How does an antibody grip a site with no deep cavity to plug? On this DUF2922 domain-containing protein from Desulfitobacteriaceae, a nanobody has to cover a helix, a loop and the edge of a strand. Greasy side chains there need shelter from water, while polar groups need new partners for any water they give up.

All structures and outcomes here are computed: each effect comes from comparing predicted interfaces, and nothing has been measured.

The target's sequence: MGLSTRKVARLVFTTAGGGTFTITLPDPREDVQVTEIVAAMESLIASDIYMTAVGALTGIKDAKIVDTTINDLFDPAAG

The starting nanobody: QVQLQESGGGSVQAGGSLRLSCVASGSIFNILITDWYRQAPGKQRELVAGINIRGKTFYGDFVKGRFTISRDNAKNTVYLQMDSLKPEDTAVYYCAAFQQLSPSALAFYWGHGTQVTVSS

Predicted structure:
Amino acid sequence: MGLSTRKVARLVFTTAGGGTFTITLPDPREDVQVTEIVAAMESLIASDIYMTAVGALTGIKDAKIVDTTINDLFDPAAG
Amino acid sequence: QVQLQESGGGSVQAGGSLRLSCVASGSIFNILITDWYRQAPGKQRELVAGINIRGKTFYGDFVKGRFTISRDNAKNTVYLQMDSLKPEDTAVYYCAAFQQLSPSALAFYWGHGTQVTVSS
């Protein structure tokens, strides 16, 4: 049996077309702070690099750290 | 994986200038955006400037034309030219970059930071 954990930051933006677009950042730093995430999202919006099917990113809607713990009850490869 | 190394920080008098450099190394494919951020003691980290892979530049509101971001692709280096420096520009300046992993997933990297100190 093995326990593993992983973290993903989910960054949710509003778009010009009215829908939302989510960007994930895998493996955020252990000490990541909200202000760093907000600044990163502001850069993604200002950069104008994303032309999604629903339009350009226009604002910040949500940001979450999703922390997942997996209990691998049997791993034959590890023995 | 991408490593970012800042240089060019130091101490200057108000009204002076500094040029910061950020050199990227490692697996540097698909770097969509390179940014400069700053953080003064007791304050939140804030966006100073960025440049995207197409060459579009953008700046935080407080910059007011005093700073210029640029890129030399041959050297994998992004520069921040800082002119008309004020004591309130005193902070640690961080280089950061977004690397595209898929259409909706990015790796985000930080440098170690370089200190800028502006004396009145």

Numbering runs sequentially along each chain, with no antibody scheme. Mutations always belong to the binder, and each variant is built on and compared with the current lead, initially the starting nanobody.

Does L106A make this nanobody a weaker binder? Yes, it is predicted to be weaker. Leu106, in the binder's CDR3 loop, packs against the target's Ile23, Leu44 and Tyr50, and its backbone hydrogen-bonds to that of the target's Thr24. Alanine keeps the bond but gives up the packing. The binder's Phe98 picks up Ile23 and Tyr50, apparently without making up for the missing side chain.

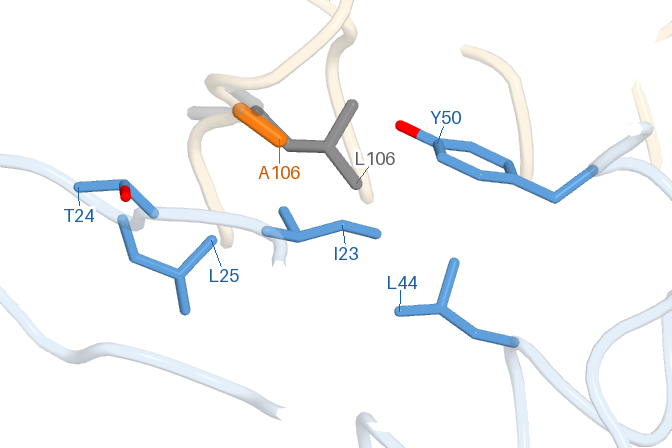
L106A, with the old side chain in gray, the new one in orange, and target residues including Ile23, Leu44 and Tyr50 in blue. In every panel, a dashed line is a polar contact in that particular model; only those that persist from model to model count as bonds in the text.

If we swap in F58M+L106F, does the binder hold on any differently? Yes, its predicted hold is far poorer. In the lead, CDR2's Phe58 lies against the target's Ser43, Ala46 and Ser47. The variant trades that ring for a flexible chain and adds bulk at 106. It cannot be placed on the target reliably, so there are no new contacts to interpret.

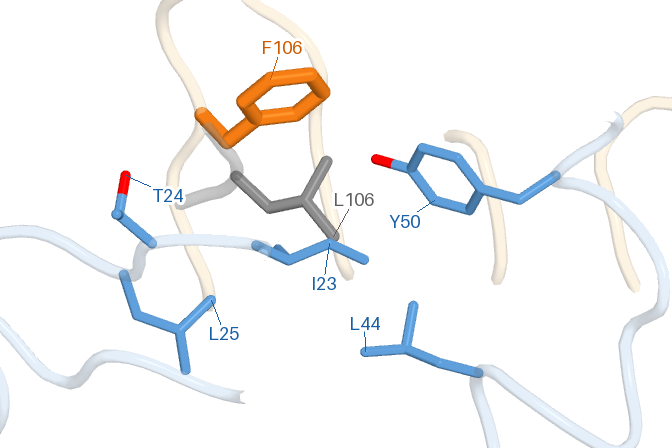
L106F overlaid on the earlier design's pose, near the target's Ile23, Leu44 and Tyr50.

Any binding penalty from K56L+A105Q+L106V? Yes, a penalty is predicted. Leucine at CDR2 position 56 exchanges a salt bridge with the target's Asp48 for packing on Ser47, while Gln105 only grazes the target. The shorter Val106 touches the target's Ile23 and Leu25 but no longer Leu44 or Tyr50. Either the lost charge pair or the reduced reach could be responsible.

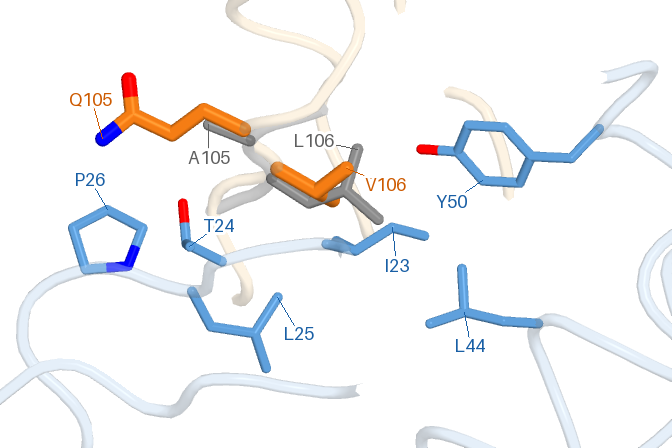
L106V and A105Q beside the target's Ile23, Thr24, Leu25 and Pro26.

Does L106F alone improve complementarity at the interface? No, predicted binding worsens sharply. The ring keeps the target's Ile23 and Tyr50, and the backbone bond survives, but contact with Leu44 goes. The binder's Leu101 also leaves the target's Pro26. With alanine and phenylalanine both falling short, this spot seems to select for size and shape as well as greasiness.

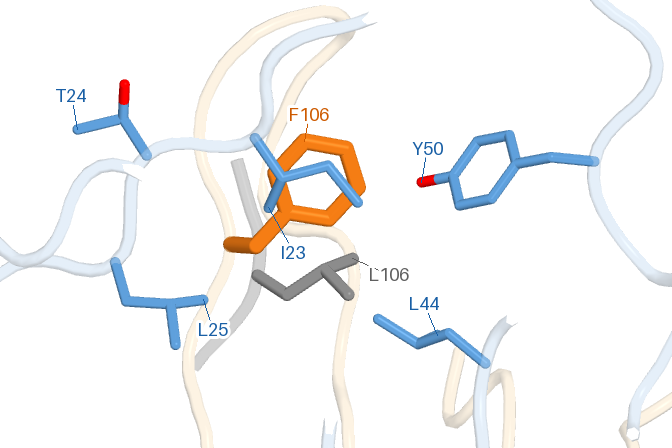
L106F among the target's Ile23, Leu25, Leu44 and Tyr50.

Does F98P weaken binding? Yes, in the model it does. Phe98, near the start of CDR3, rests on Ala40 and Leu44 of the target helix, whereas proline only brushes Leu44. The salt bridge from the binder's Arg45 to the target's Glu36 also disappears. Proline probably leaves the helix poorly covered, and its rigid backbone may disturb the loop.

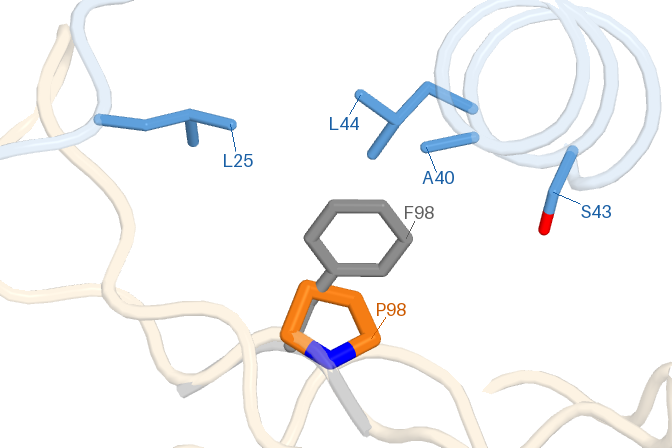
F98P facing the target's Ala40 and Leu44.

With K56E+F98L swapped in, does the grip change? Yes, the modelled grip loosens. Glu56 cannot form lysine's salt bridge and puts a negative charge in the neighborhood of the target's acidic Asp48. Leu98 still packs on the target's Leu44 but loses Ala40. Both are plausible costs, and this variant cannot separate them.

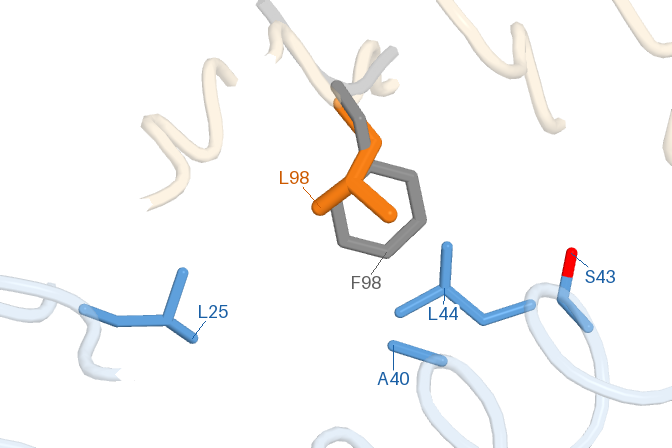
F98L near the target's Ala40 and Leu44.

Is there a binding penalty for I33L+L106D? Yes, a large predicted one. In CDR1, leucine at 33 keeps the target's Leu44 and Ser47 while trading Ile49 for Ser43. Asp106 hydrogen-bonds to the target's Tyr50 but forfeits leucine's packing and the backbone bond to Thr24. Putting a charge among nonpolar side chains is the likelier culprit, though I33L may contribute.

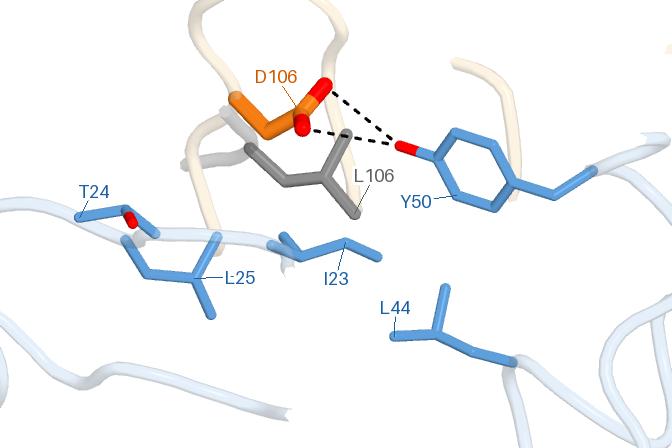
L106D surrounded by the target's Ile23, Thr24, Leu44 and Tyr50.

Does R54N give a better fit to the target? No, predicted binding is about the same. Arg54 in CDR2 packs on the target's Ile49, which the shorter asparagine hardly reaches. That contact appears dispensable, and the starting design remains the current lead.

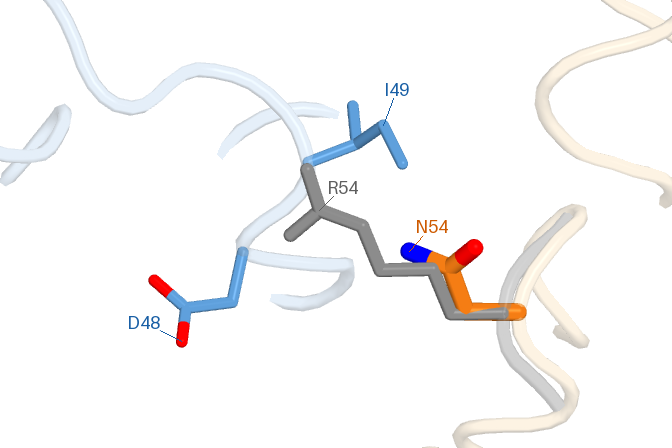
R54N next to the target's Asp48 and Ile49.

Does F98H+L101K make for a weaker binder? Yes, the prediction is weaker. His98 touches the target's Ala40 and Leu44 just as phenylalanine does, but brings polar nitrogens to a greasy patch. Further along CDR3, Lys101 finds no lasting partner where leucine packed on the target's Pro26. Either loss of nonpolar character might explain the result.

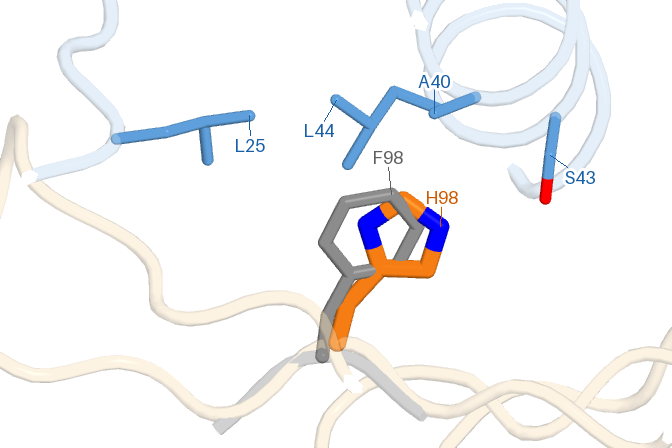
F98H against the target's Ala40 and Leu44.

If we swap in P103Y, does the nanobody hold the target any differently? Yes, it is predicted to hold on better. CDR3's Pro103 only skims the target's Phe21 and Tyr50. Tyrosine packs on Phe21 and makes a backbone hydrogen bond to Tyr50, and the binder's Ser104 now meets Phe21 too. Giving the target's aromatic ring an aromatic partner seems to extend the interface usefully. This variant becomes the current lead.

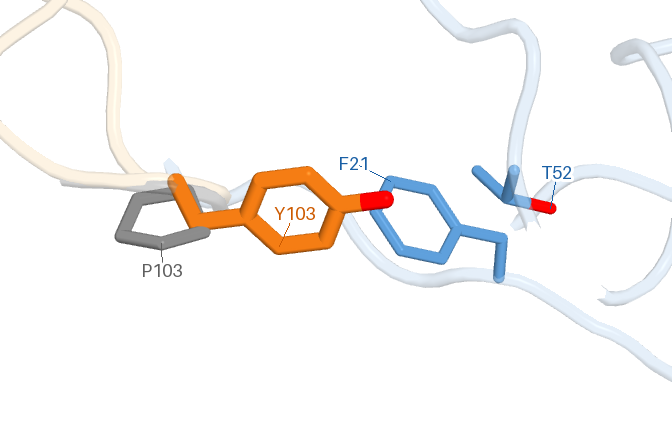
P103Y with the target's Phe21 and Thr52.

Any cost to binding from L32P+I53P+L101Y? Yes, the model predicts a cost. Pro32 in CDR1 packs on the target's Ile49, which leucine only grazed, and CDR2 position 53 stays at the fringe of that same residue. Tyr101 loses leucine's contact with the target's Pro26. The contacts give no clear explanation, and the prolines may also strain their loops.

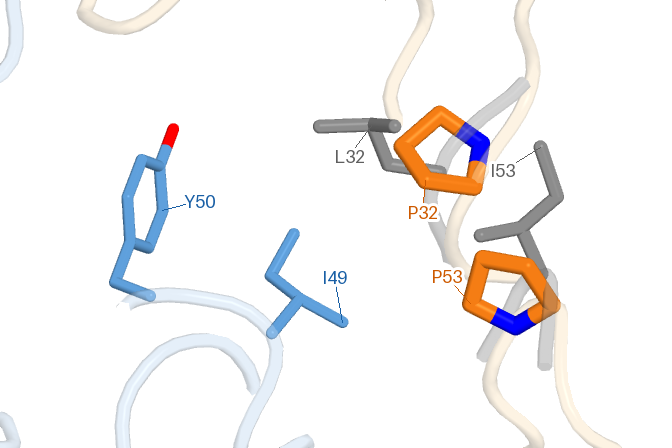
L32P and I53P near the target's Ile49 and Tyr50.

Does A105V+F108L improve complementarity? Yes, predicted binding improves. Both positions are in CDR3. Val105 packs on the target's Thr24 and Pro26, where alanine only brushed Thr24. Leu108 rests on the target's Leu25, whereas phenylalanine sat on Ala40, and the binder's framework Tyr37 takes over Ala40. The pair seems to fit the strand more closely, even though the binder's Leu101 lets go of Pro26. Neither mutation can be credited alone, and both join the lead.

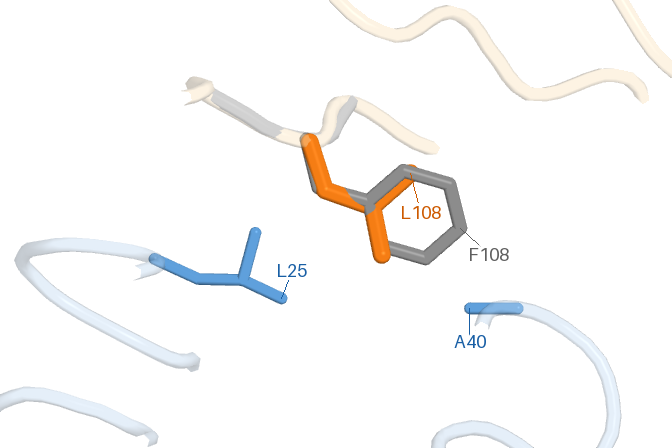
F108L with the target's Leu25 and Ala40.

Does S104N weaken the binder? No, predicted binding is essentially unchanged. Asparagine keeps serine's packing on the target's Phe21 and its backbone bond to Thr24, and adds a hydrogen bond to the backbone of Thr22. The binder's Tyr37 meanwhile loses the target's Ala40. The new bond may do little more than replace one to water. The lead keeps its serine.

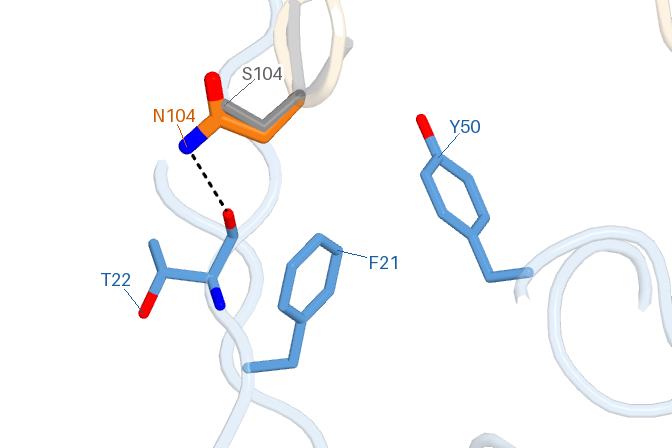
S104N beside the target's Phe21 and Thr22.

If we swap in N52R+S104N+A107G, does the hold change? Yes, the computed hold is stronger. In CDR2, Asn52 hydrogen-bonds to the backbone of the target's Ser47 and packs on Ile49. The longer arginine keeps both, adds packing on Ser47 and bonds to the backbone of Asp48. Asn104 again reaches the target's Thr22, and position 107 has no stable contact before or after.

Since S104N alone changed little, arginine's grasp of the target backbone is an appealing explanation, but glycine could also help CDR3 settle. All three mutations enter the current lead.

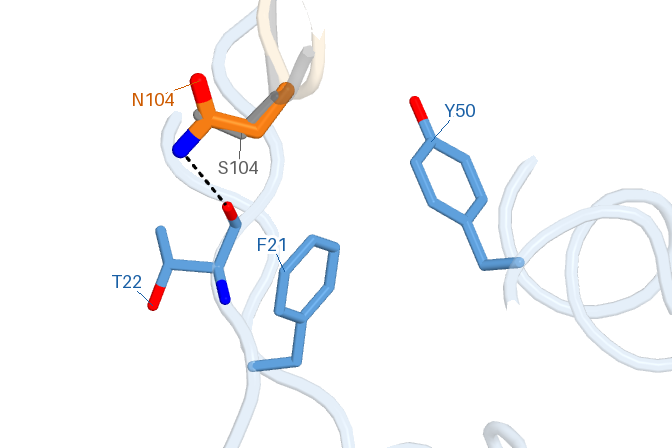
S104N, as part of this variant, near the target's Phe21, Thr22 and Tyr50.

Any binding penalty from K56N+Y103Q+L106W? Yes, and it is predicted to be severe. The binder's Lys56 is by now only just touching the target's Asp48, so asparagine removes little contact. Gln103 gives up tyrosine's packing on the target's Phe21 and Tyr50, along with the hydrogen bond. Trp106 keeps the target's Ile23 and Leu44 and adds Ile49, yet may be too bulky, as phenylalanine seemed to be. The changes at 103 and 106 are both suspects.

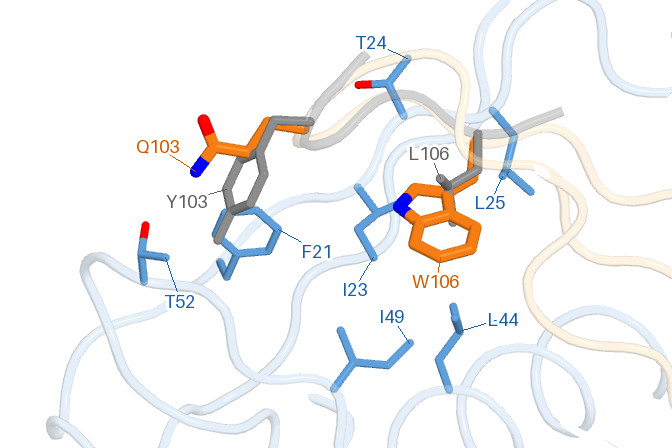
L106W and Y103Q with the target's Phe21, Ile23, Leu44 and Ile49.

Does F58V+F98W make the surfaces fit better? No, modelled binding worsens. Trp98 keeps the target's Ala40 and Leu44, reaches Leu11 and Leu25, and hydrogen-bonds to the backbone of Ala40. Val58, however, loses phenylalanine's whole footprint on the target's Ser43, Ala46 and Ser47, and the binder's Tyr37 slips off Ala40 and Ser43. Uncovering the helix may outweigh the gains, or tryptophan may itself crowd the interface.

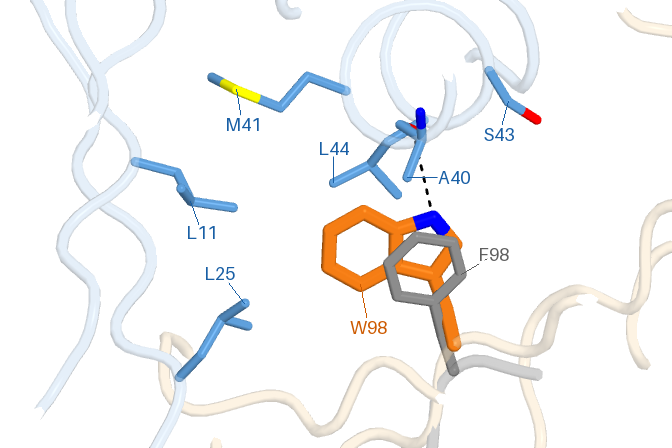
F98W among the target's Leu11, Leu25, Ala40 and Leu44.

Does N104Q make this a weaker binder? No, the prediction stays about level. Glutamine reproduces asparagine's contacts with the target's Phe21, Thr22 and Thr24. The position seems tolerant of different uncharged polar side chains, perhaps because the bond to Thr24 uses only backbone atoms. Asn104 stays.

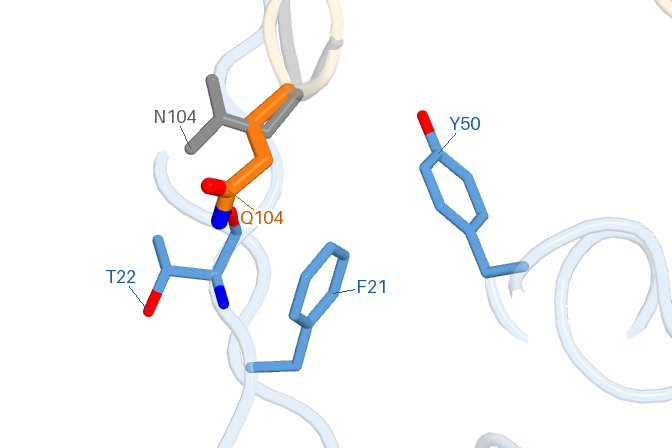
N104Q alongside the target's Phe21 and Thr22.

The best design overall carries N52R+P103Y+S104N+A105V+A107G+F108L. It is predicted to bind far better than the starting nanobody, and its interface is modelled with confidence.

Its sequence: QVQLQESGGGSVQAGGSLRLSCVASGSIFNILITDWYRQAPGKQRELVAGIRIRGKTFYGDFVKGRFTISRDNAKNTVYLQMDSLKPEDTAVYYCAAFQQLSYNVLGLYWGHGTQVTVSS

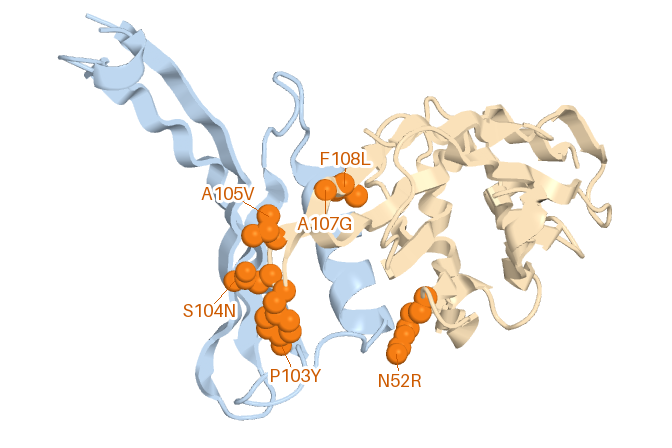
The final complex, with the target in pale blue, the binder in pale orange and the side chains that differ from the start as orange spheres.

So what does this target want? The predictions favor a CDR3 that pairs its backbone with the target's Thr24 at binder positions 104 and 106, with well-fitted side chains around those bonds. The clearest preferences are leucine at 106, against the target's Ile23 and Leu44, and tyrosine at 103, against Phe21 and Tyr50. Valine at 105 and leucine at 108 are favored as a pair, covering the target's Pro26 and Leu25, while 104 accepts serine, asparagine or glutamine.

On the target helix, the predictions favor keeping phenylalanine at binder positions 98 and 58, although the evidence for 58 comes only from combined mutations. Arginine at 52 appears to suit the backbone of the target's Ser47 and Asp48, with the caveat that it arrived alongside Asn104 and Gly107.

The changes to avoid are shrinking, enlarging or charging the side chain at 106, and putting proline at 98. Extra contacts alone do not ensure a better prediction: the models favor adding them while the existing hydrophobic fit stays intact.